Reading the interface between a nanobody and a MoaD/ThiS family protein

The target is a bacterial protein of the MoaD/ThiS family, a group of small sulfur carriers with a ubiquitin-like fold.

Target sequence: MATIRIPTPLRPYTNGRSDLTVSGGTIGQVLDNLVQQYPALRAHIFNENGELRPFVNLFIGEDNINDLQGTHTPVKEEDRILLIPSIAGG

Starting nanobody: QVQLQESGGGLVQAGGSLRLSCTTSGLKRPPLAESWFRQAPGEEREFVGAINAVTGITDYADSVKGRFTISRDNAKNTFYLQMNSLKTEDTAVYYCAALGIDWAEDGEYYLYWGQGTQVTVSS

In silico complex, binder last:
């Protein structure tokens, strides 16, 4: 399982937790499992079509997934994932 | 120290155009996103538009869609707001903002703001 860091503005939706251990073999699977466990996060991560919001940034280590395979980027057990909230209005 | 500097504000007649610039300095890595906000007297600061610095995807407030365009010059650490077909209701102080990460600080993210530049659209 990988560790995902939840940004401060979203911590009310994760019972105040900043770091969560979530299963998944890809970033997409990790995000799906995360929002299944914490449904209030869904609208902050995904648009109404179920796609990752274009101004939400995810890093695995120091690598932005947009420079990798996007939501198909493989996730290893010890990986650290950083979720950066959107600054856009939408 | 991180600094954002707006330029290009001023007085313009309705129907006219204006280009704002925002130069970023002091970031150790390029910003993740760059955005514009505005605030008219007595109103809350409102989102105008943003660009994802990695993908180039843009998003705009409905009130400015089709009239305003954000672009970047990667070589100059500068991003722009091209404002066309200006209306008197576009009169506001315009602020640029940038989203940065400091990996030496445990991957913390920061939203940095410029000082603001006045745009006045006369009829």
């Amino acid at each position: 399982m990988a560790t995902i860091r939840i940004p401060t503005p979203l911590r009310p939706y994760t019972n105040g937790r900043s770091d969560l251990t979530v299963s998944g073999g890809t970033i997409g699977q990790v995000l799906d499992n995360l929002v299944q466990q914490y449904p209030a996060l869904r609208a902050h991560i995904f648009n109404e079509n179920g796609e990752l919001r274009p101004f939400v940034n995810l890093f695995i280590g120091e690598d932005n997934i947009n420079d990798l395979q996007g939501t198909h980027t493989p996730v290893k057990e010890e990986d650290r994932i950083l979720l950066i909230p959107s600054i856009a209005g939408g | 120290q991180v600094q954002l500097q707006e330029s290009g504000g001023g007085l313009v007649q309705a129907g006219g155009s204006l280009r704002l610039s925002c130069t970023t300095s002091g970031l150790k890595r390029p910003p993740l996103a760059e955005s514009w906000f505005r605030q008219a007297p007595g109103e809350e600061r409102e989102f105008v538009g943003a660009i994802n610095a990695v993908t180039g995807i843009t998003d705009y407030a409905d009130s400015v869609k089709g009239r305003f365009t954000i672009s970047r010059d990667n070589a100059k650490n500068t991003f722009y707001l091209q404002m066309n077909s200006l209306k008197t209701e576009d009169t506001a102080v315009y602020y640029c903002a940038a989203l940065g990460i400091d990996w030496a600080e445990d991957g913390e993210y920061y939203l940095y703001w410029g000082q603001g530049t006045q745009v006045t659209v006369s009829s």

Both chains are numbered sequentially, so nanobody positions follow no antibody numbering scheme. The site on the target includes a hydrophobic strand surface (F59, L82, I84) bordered by R5 and E62, a loop bearing P54 and F55, a helical stretch with N66 and D67, and the tail from P85 to G90. At the start, the nanobody's CDR3 covers the strand surface and CDR2 lies against the P54 loop. Every structure and outcome here is a computer prediction, and none is a measurement.

Q: What does P30R/W103F do to the starting nanobody?

A: It is predicted to improve binding. In CDR1, P30 has no steady partner, whereas R30 just reaches target D67, an acid that suits its charge. In CDR3, the smaller F103 keeps the tryptophan's contacts with target F59, E62 and L82 but leaves G61. Binder V54 also meets target N66, while binder L111 slips from target I87. Either substitution could account for the gain, and both are carried into the running best.

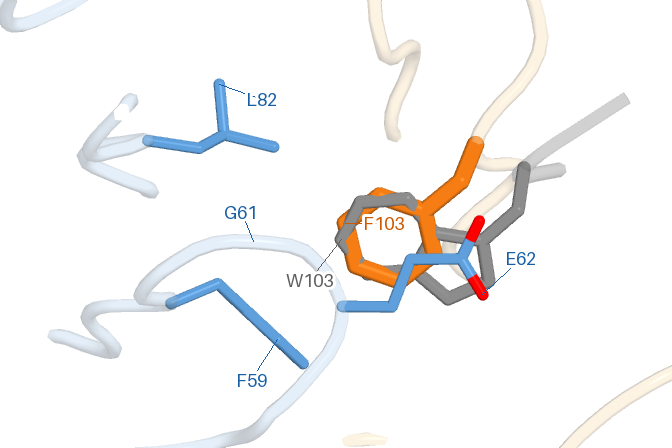
W103F beside target F59, G61, E62 and L82, with the old side chain in gray, the new one in orange and target residues in blue. Each close-up shows one of several predicted models, with close polar atoms joined by dashes; some don't hold up in repeat predictions, and the text doesn't count them.

Q: How does F103G/Y109E, both in CDR3, compare with that?

A: This mutant is expected to hurt badly, and it cannot be placed on the target with confidence. F103 lies against target F59, E62 and L82, and Y109 against target P7, I84 and P85. Removing one ring and replacing the other with an acid probably strips cover from a largely hydrophobic surface, though the blame cannot be divided.

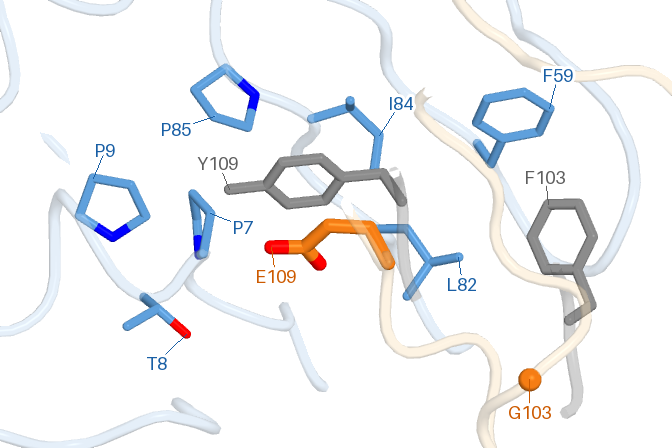
F103G and Y109E with target P7, F59, L82, I84 and P85.

Q: And I101T, also in CDR3?

A: It is predicted to be harmful. I101 touches target F59 and I84, but threonine keeps only I84. A shorter, more polar side chain seems a poorer match for these nonpolar neighbors, and isoleucine stays.

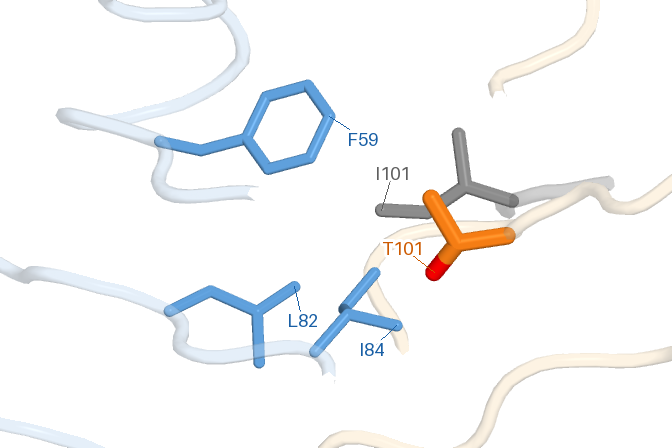
I101T with target F59, L82 and I84.

Q: What happens when the CDR2 substitution D59E lengthens an acid?

A: It is predicted to be harmless, with no real gain either. Binder D59 rests against target F55 and hydrogen bonds to the backbone of target G90. Glutamate keeps the F55 contact and loses the bond, which suggests the bond contributes little. The running best is unchanged.

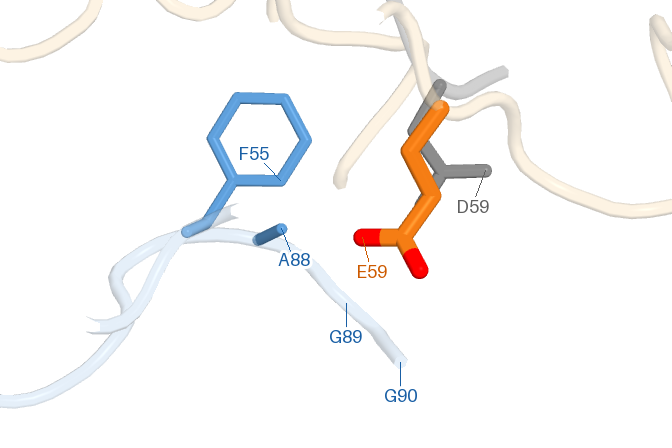
D59E with target F55, A88, G89 and G90.

Q: What about L99M/Y109R in CDR3?

A: A large impairment of binding is predicted. Position 99 shifts from target I87 to S86. R109 still touches target I84 and P85 and adds a hydrogen bond to the P85 backbone, but gives up the tyrosine's contact with target P7. Binder L32 also loses target I84. The new bond apparently cannot repay the lost hydrophobic contacts, although neither substitution is tested alone. Neither is kept.

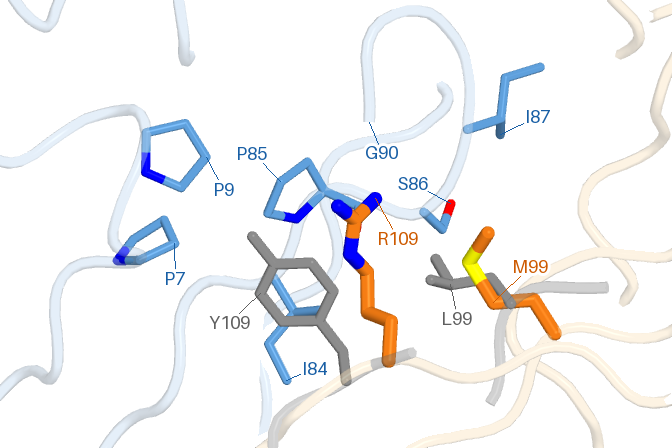
L99M and Y109R with target P7, I84, P85, S86 and I87.

Q: What if D59L removes the charge from that CDR2 position?

A: This is expected neither to help nor to hurt. Like glutamate, leucine stays against target F55 and loses the bond to target G90. Since acidic and nonpolar residues fare alike, the position looks tolerant. D59 remains.

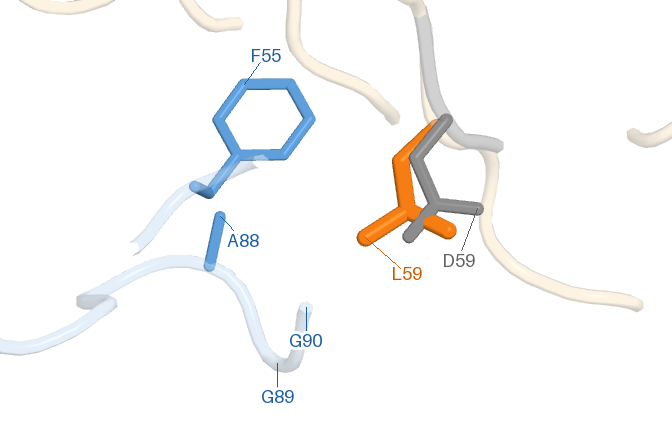
D59L with target F55, A88, G89 and G90.

Q: What comes of F103Y, which adds a hydroxyl to the CDR3 ring?

A: The substitution is predicted to be helpful, and it joins the running best. Tyrosine itself only grazes target E62, giving up the phenylalanine's contacts with target F59 and L82. Binder A104 now lies against target F59 and E62, and its backbone hydrogen bonds to E62, while binder I101 leaves target I84. The benefit therefore seems to come from the loop settling differently, so a substitution's neighbors deserve as close a look as its own side chain.

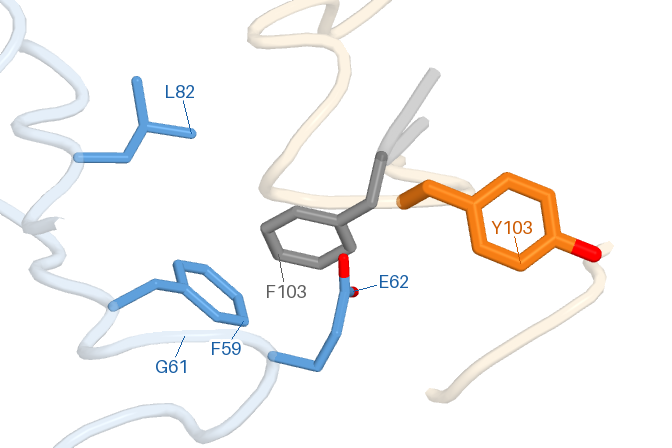
F103Y with target F59, G61, E62 and L82.

Q: How does G107S fare in this CDR3?

A: It is predicted to be very harmful, and no reliable bound arrangement emerges. G107 only brushes target R5 and L82, so its contacts do not explain the result. The loop may need a backbone shape that glycine adopts easily, or there may be no room for a side chain. Glycine stays.

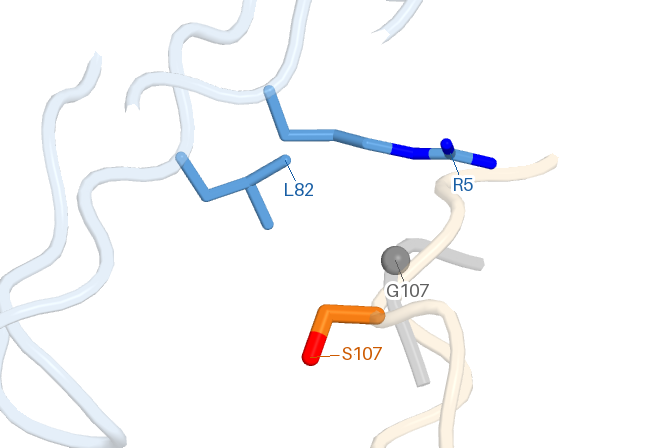
G107S with target R5 and L82.

Q: Suppose I101V/Y103F trims one side chain and restores the earlier ring?

A: The pair is expected to hurt. V101 keeps target F59 and adds I84, and F103 returns to target F59, E62 and L82. However, binder A104 loses its hold on target F59 and E62, including the hydrogen bond. This fits the earlier preference for tyrosine, and leaves the effect of valine alone unknown. The running best keeps I101 and Y103.

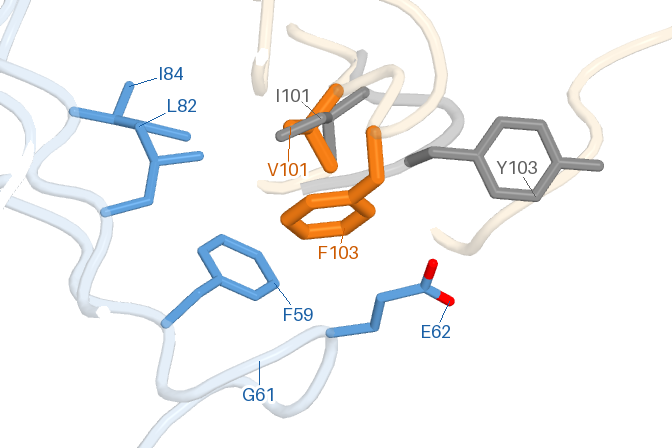
I101V and Y103F with target F59, G61, E62, L82 and I84.

Q: What does T55R do in CDR2?

A: It is predicted to impair binding severely, leaving the nanobody's placement uncertain. Binder T55 sits against target N66. Arginine is far longer and may crowd this spot or bring its charge too near target R53, but no dependable structure confirms either idea. It is not adopted.

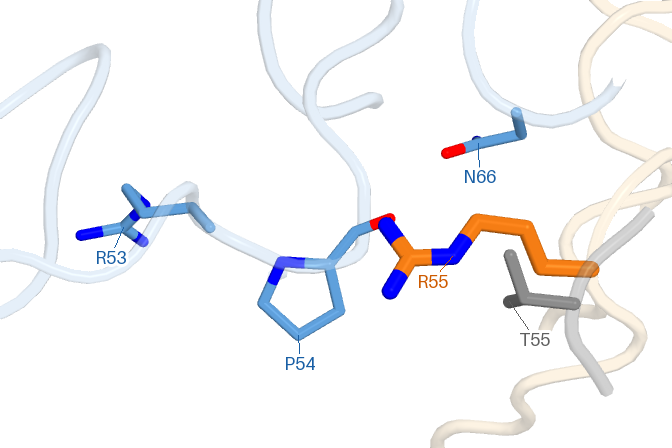
T55R with target R53, P54 and N66.

Q: What follows from D106G in CDR3?

A: The mutant is expected to hurt a great deal. The backbone hydrogen bond from position 106 to target R5 survives, and binder Y103 even moves closer against target E62, so the contacts do not account for the loss. Aspartate forms a salt bridge with R5 in the starting design and may still supply charge attraction, or it may steady the loop. D106 is retained.

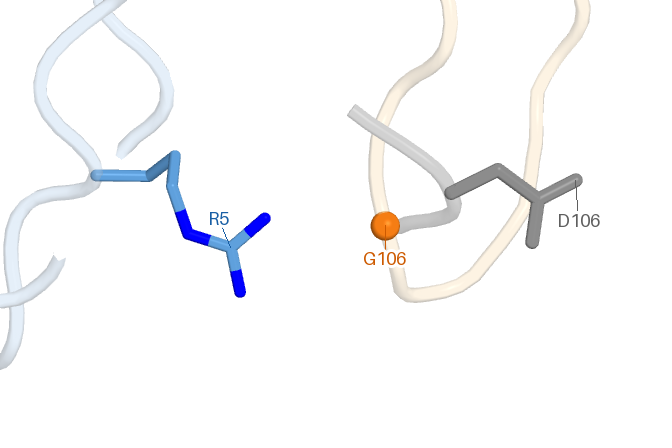
D106G with target R5.

Q: How do the CDR2 substitutions T55R/I57A behave together?

A: They are predicted to be strongly harmful, and the complex has no trustworthy arrangement. In the running best, T55 meets target N66 and I57 meets target P54. Alanine would offer that proline less surface, but T55R alone already carries a large penalty, so little can be concluded about I57A. Both are dropped.

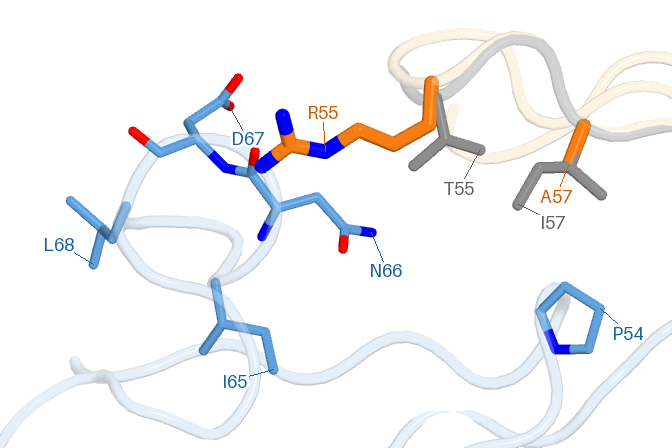
T55R and I57A, laid onto the earlier design's pose, with target P54, N66 and D67.

Q: What is the effect of a larger side chain in CDR3, as in L111F?

A: It is predicted to impair binding. L111 only skims target I87, while phenylalanine makes fuller contact with it. The contacts do not explain the decline, though a rigid ring might disturb the base of the loop. Leucine stays.

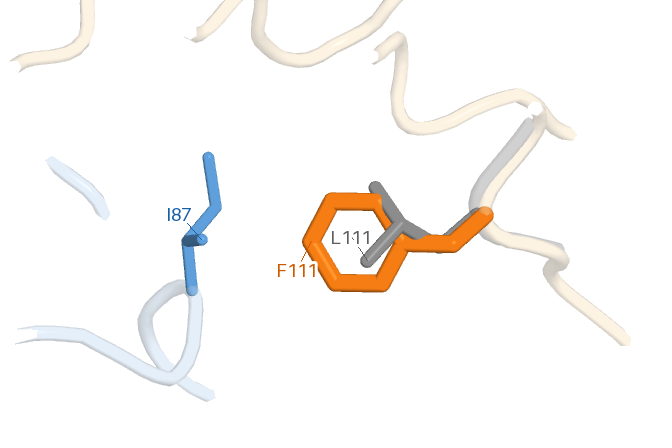
L111F with target I87.

Q: What about placing arginines in both CDR2 and CDR3 with T55R/L111R?

A: Binding is predicted to be greatly impaired. Here R55 keeps contact with target N66 and hydrogen bonds to the backbone of target R53, while R111 lightly touches target I87 and A88. These contacts do not explain the loss, but it matches the other mutants carrying T55R. The separate effect of L111R is unknown, and neither substitution is kept.

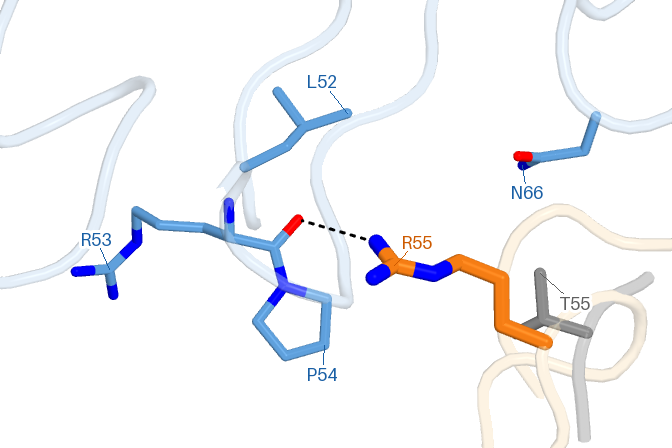
T55R with target L52, R53, P54 and N66.

Q: And T55R/D102N, which includes an acid-to-amide substitution in CDR3?

A: This combination is expected to hurt severely, with no convincing placement on the target. Binder D102 lies at the fringe of target E62, so neutralizing it could in principle ease repulsion. Any such benefit is hidden, probably by the arginine replacing T55 beside target N66. The running best stands.

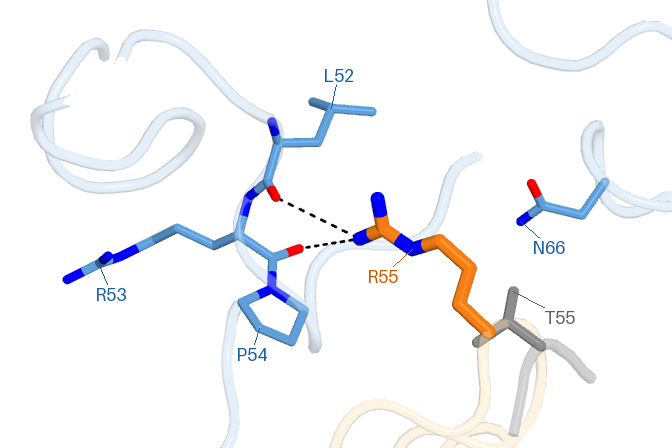
T55R with target L52, R53, P54 and N66.

Q: What does a neutral, polar side chain do in D106Q?

A: It is predicted to be harmful, though less so than glycine. Q106 loses the backbone hydrogen bond to target R5 and only grazes that residue, while binder E105 gains contact with target G61 and E62. Both replacements at 106 remove the negative charge, which suggests that an acid near R5 matters. Aspartate stays.

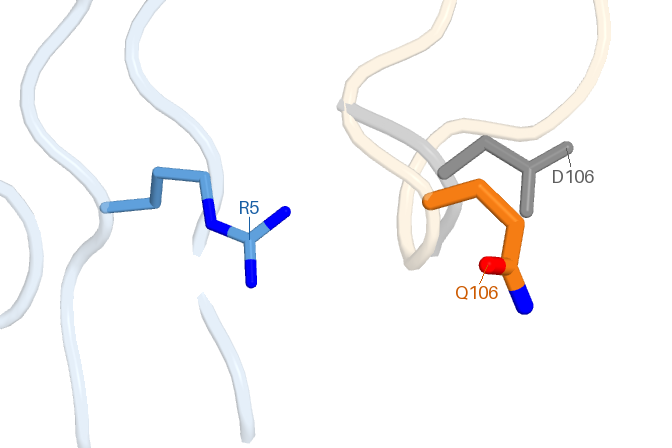
D106Q with target R5.

Q: What happens when E105R reverses a charge in CDR3?

A: The reversal is predicted to be highly harmful, and the bound position becomes uncertain. E105 hydrogen bonds through its backbone to target E62 while holding a like charge close to it, so arginine would seem a natural fit. The contacts leave the result unexplained. Perhaps the substitution upsets the loop's shape or brings a positive charge too near target R80. E105 is kept.

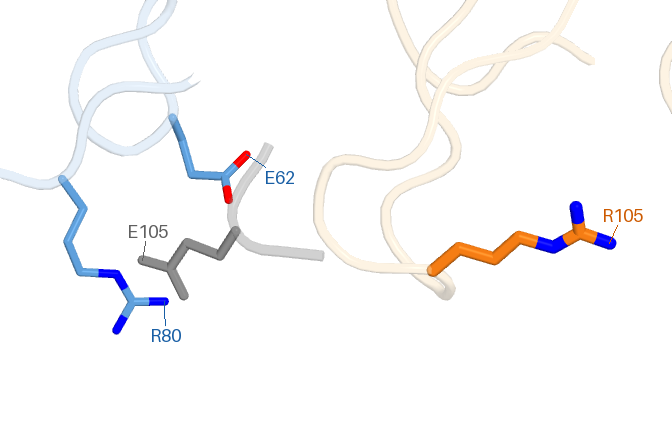
E105R, laid onto the earlier design's pose, with target E62 and R80.

The best design overall is the mutant produced by F103Y, which differs from the start by P30R/W103Y. It is predicted to bind much better than the starting nanobody, and its modelled interface is moderately confident.

Final nanobody: QVQLQESGGGLVQAGGSLRLSCTTSGLKRRPLAESWFRQAPGEEREFVGAINAVTGITDYADSVKGRFTISRDNAKNTFYLQMNSLKTEDTAVYYCAALGIDYAEDGEYYLYWGQGTQVTVSS

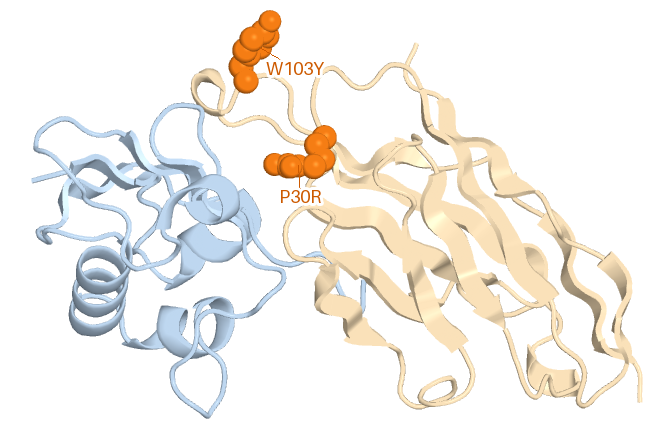
The whole final complex, with the target in pale blue, the binder in pale orange and the side chains that differ from the start as orange spheres.

So what does this target want from a binder? The predictions favor hydrophobic cover for target F59, I84, P85 and I87, supplied by binder L32, A33, L99, I101, A104 and Y109. Within CDR3 they favor isoleucine over threonine at 101, tyrosine over phenylalanine at 103, acids at 105 and 106, glycine at 107 and leucine over phenylalanine at 111. That loop makes backbone hydrogen bonds to target E62 and R5.

In CDR1, binder R29 and R30 form modelled salt bridges with target E62 and D67, though R30 is never tested alone. In CDR2, binder A50, N52 and I57 cover target P54 and F55, the compact T55 is favored beside target N66, and position 59 accepts aspartate, glutamate or leucine. Framework residues F37 and F47 meet the target's tail.

The predictions argue against arginine at binder 55 or 105, against removing the acid at 106 and, from paired substitutions only, against a charge in place of Y109. They also caution against judging a substitution by one added contact or an appealing charge pair, since either can accompany weaker predicted binding.